# Fitting a minibinder to an Eracentumvirus ATP-binding protein

An exposed aromatic ring offers a binder something to bury, but covering it can also strip water from nearby polar groups, which then need new partners. That was the problem at this site, a mix of helices and loops on an ATP-binding protein from Eracentumvirus. All structures and binding effects here are model predictions, and none is an experimental finding.

The target, possibly one domain of the full protein: MLIILNGPPGVGKDTLALALKEAVGMQNLSFKGPMWEIAESLLGGVQFEEFCDLYHNRETKEQPQSWLVGMSPRQFFIHISEKICKPLFGDQYFGLRLKEKYDDIIMSGDSMAVVSDGGFSTELFPFLTAHEEVVVFRLYREGYSFGGDNRDYLSEGQFAFYPQHIRPIFIDIHLQDGKPEVAMASILNHLR

The starting 64-residue minibinder: MTEEEIEEIFEEYESDGKMLAKYYKEQGYTPKEVVEDYKERVDNADEDFLKEYYLYMKKYMEEQ

In silico complex, binder last:
Amino acid sequence: MLIILNGPPGVGKDTLALALKEAVGMQNLSFKGPMWEIAESLLGGVQFEEFCDLYHNRETKEQPQSWLVGMSPRQFFIHISEKICKPLFGDQYFGLRLKEKYDDIIMSGDSMAVVSDGGFSTELFPFLTAHEEVVVFRLYREGYSFGGDNRDYLSEGQFAFYPQHIRPIFIDIHLQDGKPEVAMASILNHLR
Amino acid sequence: MTEEEIEEIFEEYESDGKMLAKYYKEQGYTPKEVVEDYKERVDNADEDFLKEYYLYMKKYMEEQ
């Protein structure tokens, strides 16, 4: 079973993913993992270390770098995704790479994995067409929204062209400040 | 409606029409069944769209 924690930055996705791992051993996965691997291969060890430092600093993440062909670190990741991977291998490329890691987890005897960085229906296509159960928990907290993020909540309408039997289950969770254990218990109850 | 126009509609729904056609073919659907399944789920489906959706699915499901 693939669990998607879907919500805006700062809503509590990563805290909740950690809580699920600590409580029931749920493995954490990331759709961005393959982009980091590709960047390391393109840049080599020394430049990749500098890239990581620049990317994790809010100011330098947006600053053009001459050694990145004039791109900022953020623009370099967008270039890898939108100009290299998806044109060559399709919009589901990162979903395919994640499905490989997911299959290894399931083969090792685990039953669930959680992702907190999924925001596109095409990322879920490899899971859905393999008949994996996919549950999308949409996380709401007062005062949090997707302002300034290129992602939005996943919606049922995004699967309109999919067969009826290969759709995610959508569940809405309203979060309370300082109570991640309440949200975790609600999630685990829906999974029973 | 043209093939390019229907592919713009798929893109608007973050869908890959050719990948969907491949998947439906593998599941044993006919192009007609694909369109009827969509039509049953969507109220007041546009008949011009349904015709082009059928032609698109027929082309790419039979292309294998």

At the start, side chains from all three binder helices gathered around target F161, while helix 1 also lay across target Q92, F125 and T129. Each mutant was compared with the parent sequence, meaning the best design up to that point.

## Helices 2 and 3 at the target loop

Predicted binding to the target improved after R41Q. In helix 2, binder R41 had hydrogen-bonded to the backbone of target A160 and Y162, but it also lay against target R167, putting positive charges side by side. The glutamine touched and hydrogen-bonded to target H165 instead. Relief of repulsion probably helped, with the neutral amide still able to make polar contacts. This mutant became the parent sequence.

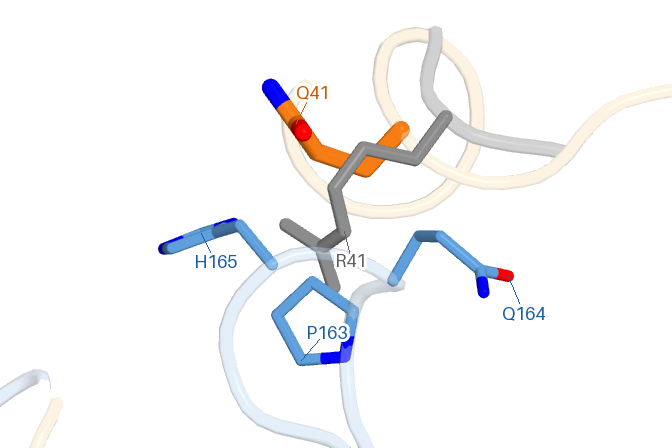
R41Q near target P163, Q164 and H165, with the old binder overlaid on the new pose, the old side chain gray, the new one orange and target residues blue. In every panel, a dashed line is a polar contact in that particular model; the description keeps to bonds found in a majority of the models.

For Y53A, the call was weaker predicted binding than the parent sequence. The helix 3 tyrosine had rested against target F161 and hydrogen-bonded to its backbone, whereas alanine kept no lasting contact. Binder F10 also lost touch with F161. A methyl group presumably could not replace the ring and hydroxyl, so Y53 stayed.

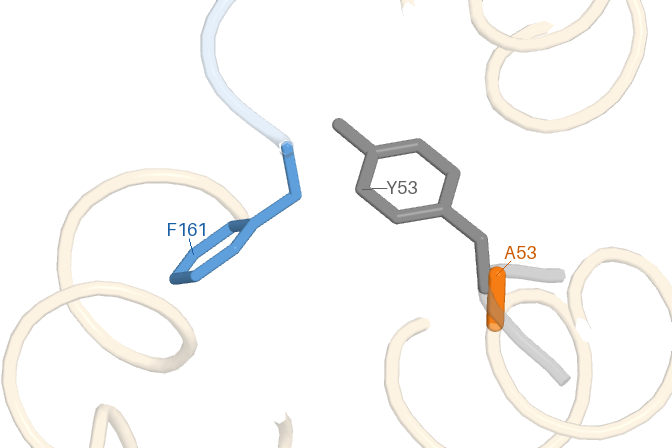
Y53A beside target F161.

## Mid-helix 1 and the helix 3 tyrosine

After D16E, the predicted affinity was lower. Binder D16, in helix 1, had hydrogen-bonded to target S121 and Y162 while nestling against the Y162 side chain. Glutamate kept the charge and added a methylene, yet the mutant could not be placed reliably. Reach may matter as much as charge here, and the aspartate was retained.

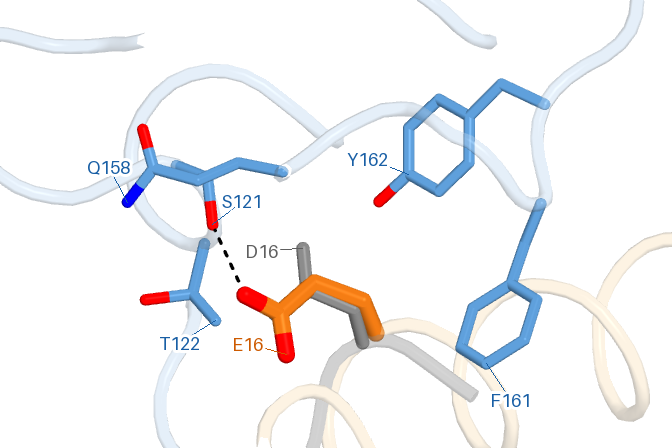
D16E among target S121, T122, Q158, F161 and Y162.

Introducing L20Y lowered the predicted affinity. The helix 1 leucine had touched target F125 and F161. Tyrosine kept F161 and reached target Y162 and P163, but gave up F125, and binder S15 and D16 lost their hydrogen bonds to target D91 and Y162, respectively. The larger ring seemed to disturb its neighbors, and the edit was dropped.

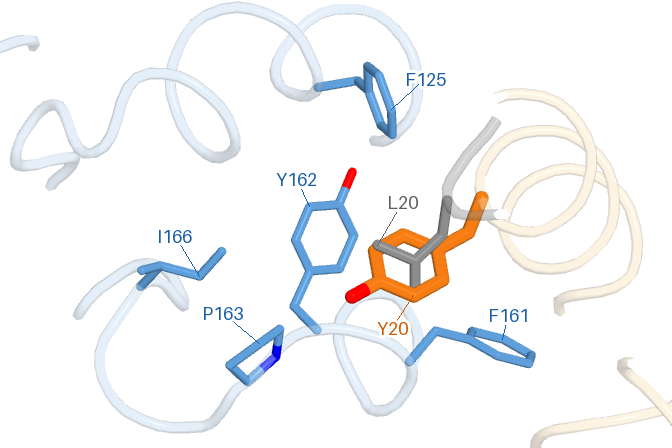
L20Y with target F125, F161, Y162, P163 and I166.

Modelled binding was greatly reduced after D16S, which was also discarded. No dependable pose emerged to compare with the aspartate's bonds to target S121 and Y162. Serine can hydrogen-bond but is shorter and uncharged. Taken with D16E, this suggested a need for a carboxylate at a particular distance from the backbone.

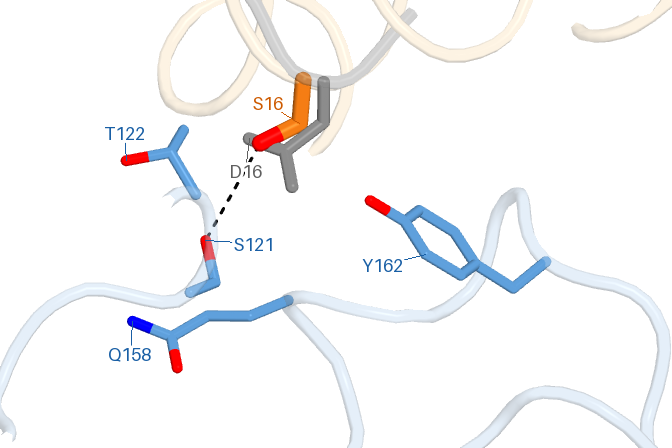
D16S near target S121, T122, Q158 and Y162.

Y53M was predicted to weaken binding relative to the parent sequence. Methionine offered more hydrophobic bulk than alanine, but it too lacked the ring and hydroxyl that had met target F161. Its pose was too uncertain to say which absence mattered, and tyrosine again stayed.

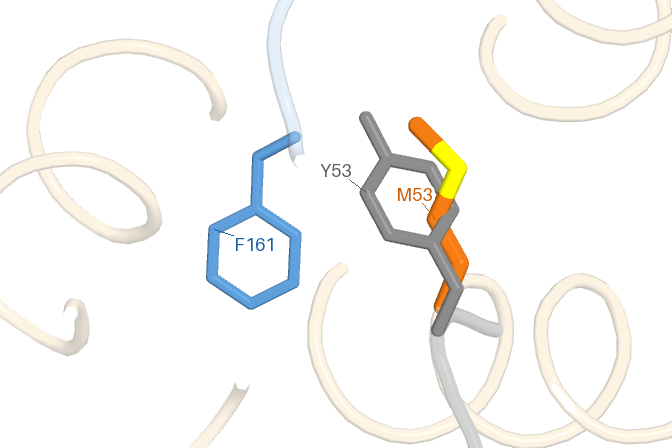
Y53M next to target F161.

## Contacts with target D91 and A160

With S15R, the computed affinity was lower. The helix 1 serine had hydrogen-bonded to target D91, and arginine lay against that residue and formed a salt bridge. The contacts did not explain the decline. Exposed salt bridges often yield little once desolvation and lost flexibility are paid for, which may apply here. Serine was kept.

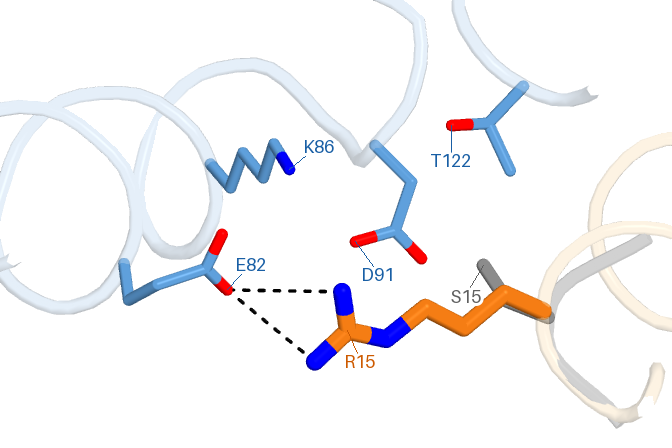
S15R with target E82, K86, D91 and T122.

Putting S15A into the binder lowered its predicted affinity, and the edit was set aside. Alanine could not hydrogen-bond to target D91 and only grazed target F161 in a shifted pose. Binder E14 picked up bonds to target S121, while binder D16 lost its bonds to S121 and Y162. Both substitutions suggested that a small hydroxyl suited position 15, perhaps by helping to position the helix.

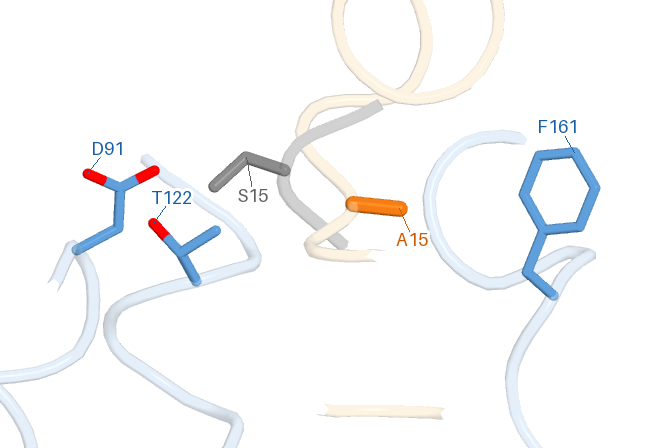
S15A with target D91, T122 and F161.

Predicted binding was reduced after Y38I. The helix 2 tyrosine had spanned target A160, F161 and Y162 and hydrogen-bonded to the A160 backbone. Isoleucine touched only target P163, and binder F49 lost its contact with A160. A short, branched side chain probably covered this loop less well, so Y38 remained.

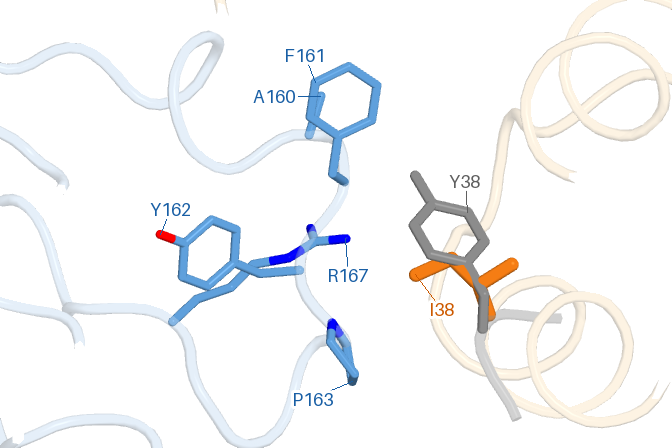
Y38I against target A160, F161, Y162, P163 and R167.

## Around the target F161 ring

For G17N, the prediction was much stronger binding than the parent sequence. The helix 1 glycine had scarcely reached target F161, whereas asparagine sat against it. Binder I9 gained contact with F161, binder Y24 with target P163, and binder Q41 bonded to the target Q164 backbone. Filling a gap beside the ring and stiffening the helix may both have helped. Binder Y38 lost its contacts with target A160, F161 and Y162 in this model, so those were apparently negotiable. N17 joined Q41 in the parent sequence.

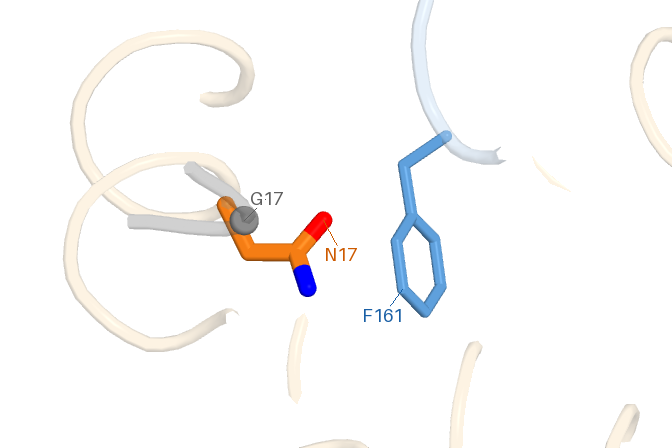
G17N beside target F161.

After F10G, the expected affinity was far lower. The helix 1 phenylalanine had lain against target F161, which glycine hardly reached. The pose moved, binder Y13 came off F161, and binder S15 lost target D91. Removing an aromatic partner while making the backbone more flexible was probably too disruptive, and F10 was kept.

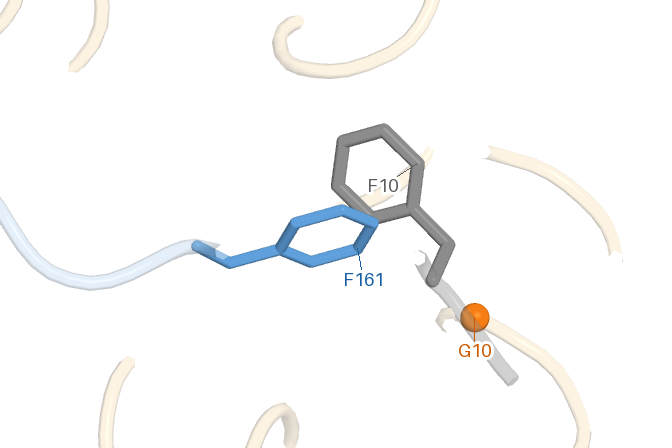
F10G near target F161, with the old binder overlaid on the new pose.

## Along the face of helix 1

Introducing F10K/M19Q sharply lowered the predicted affinity. Unlike phenylalanine, lysine made no persistent contact with target F161. Binder M19 had touched target Q92, T122 and F125, and glutamine kept Q92 and F125 but lost T122. Both edits made hydrophobic positions polar. The F10G result made position 10 a suspect, but the effects could not be separated, and neither edit was kept.

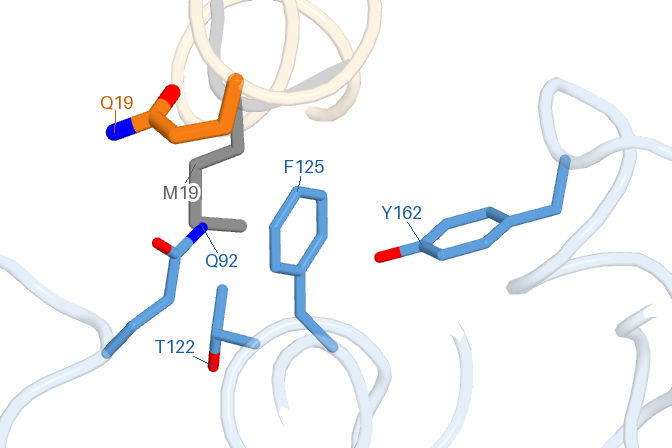
M19Q, from the F10K/M19Q mutant, with target Q92, T122, F125 and Y162.

Computed binding was greatly reduced after M19W. The flexible methionine had fitted among target Q92, T122 and F125, while the tryptophan mutant gave no trustworthy pose. A rigid indole may simply have been too large for that space, and the parent sequence stood.

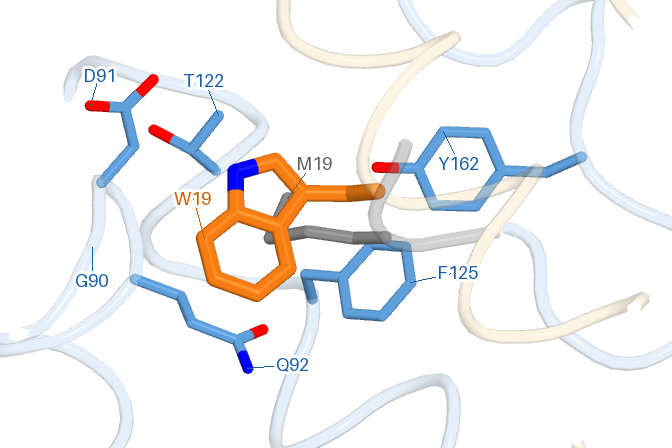
M19W among target G90, D91, Q92, T122, F125 and Y162.

For Y13H/M19L, the call was improved predicted binding relative to the parent sequence. Histidine preserved the tyrosine's contacts with target Q158 and F161 and added a hydrogen bond to the target G157 backbone. Leucine kept methionine's partners, target Q92, T122 and F125. Elsewhere, binder Y23 gained contact with F125, and binder Q41 lost a bond to target R167. The new backbone bond and leucine's helix-friendly hydrophobic side chain were both plausible contributors, but neither edit was tried alone. Both were carried forward.

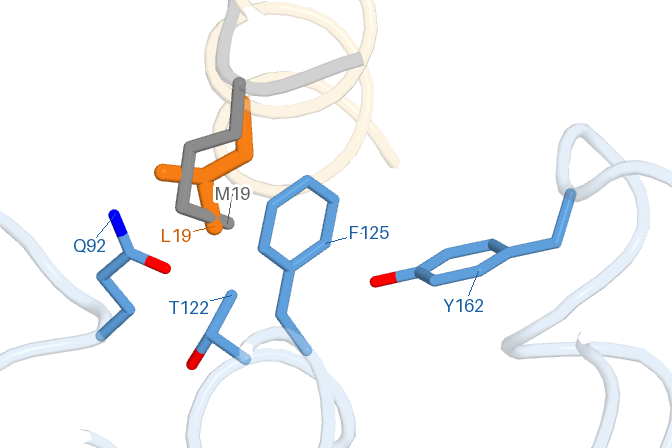
M19L, from the Y13H/M19L mutant, with target Q92, T122, F125 and Y162.

After D16P, the predicted affinity was far lower. Proline touched target S121, Q158, F159 and Y162 and made a backbone hydrogen bond to Y162, but the aspartate's side-chain bonds were gone. The binder shifted, pulling its I9 and F10 off target F161 and its H13 away from the target G157 backbone. Proline probably distorted the helix as well as removing the carboxylate, so D16 stayed.

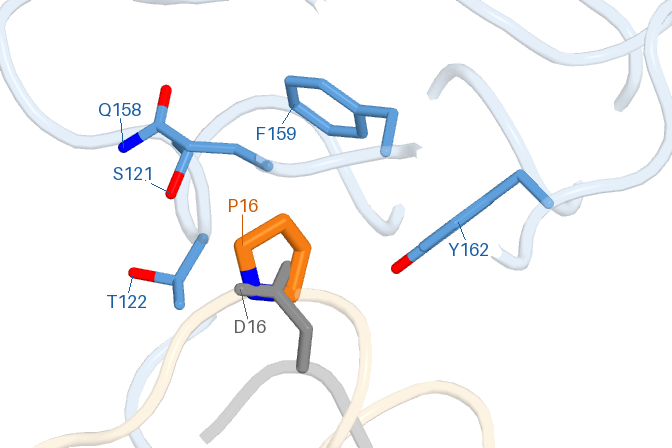
D16P with target S121, T122, Q158, F159 and Y162.

Introducing H13L greatly lowered the predicted affinity, and it was not kept. Leucine still touched target Q158 and F161 but could not reproduce histidine's hydrogen bond to the target G157 backbone. This pointed to the value of a polar ring here, although it did not establish how much Y13H had contributed to the earlier pair.

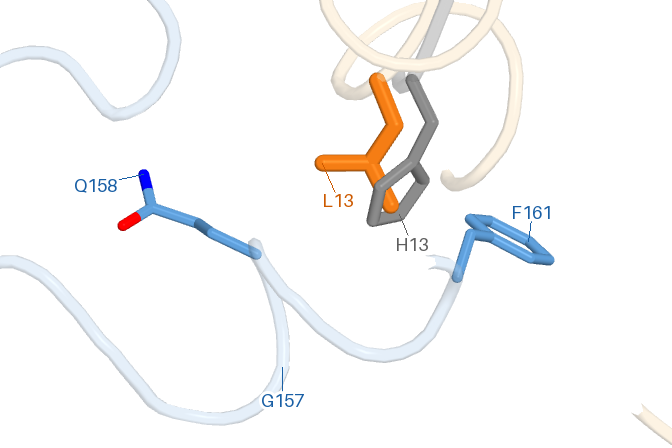
H13L with target G157, Q158 and F161.

## What this target wants from a binder

The best design combined Y13H/G17N/M19L/R41Q. It had a confidently modelled interface and was predicted to bind far better than the starting design.

Its sequence: MTEEEIEEIFEEHESDNKLLAKYYKEQGYTPKEVVEDYKEQVDNADEDFLKEYYLYMKKYMEEQ

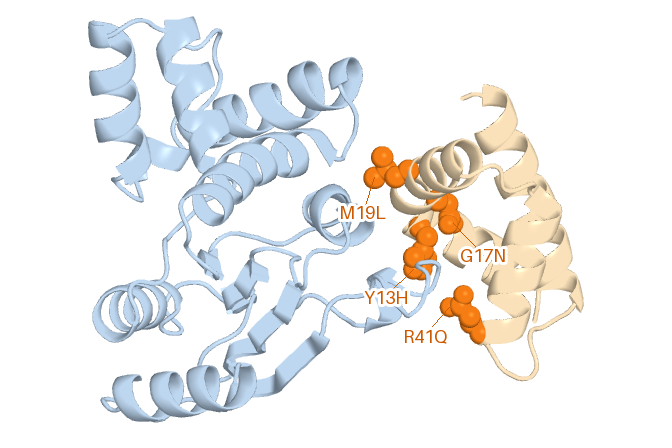
The whole final complex, with the target pale blue, the binder pale orange and side chains that differ from the start as orange spheres.

Above all, the predictions favored surrounding target F161. Binder I9, F10, H13, N17, L20, Y38, F49 and Y53 all touched it in the final model. Aromatic side chains were preferred at binder positions 10, 38 and 53, and asparagine over glycine at 17. Near target F125, the predictions favored medium-sized hydrophobic residues at binder positions 19 and 20, with the untested binder Y23 alongside.

The preferred polar contacts were compact: binder H13 to the target G157 backbone, binder S15 to target D91, and binder D16 to target S121 and Y162. A neutral amide suited binder position 41, near target R167.

The predictions argued against a positive charge at binder position 41, bulky rings at 19 or 20, leucine at 13, arginine or alanine at 15, and every replacement tried for F10 or D16.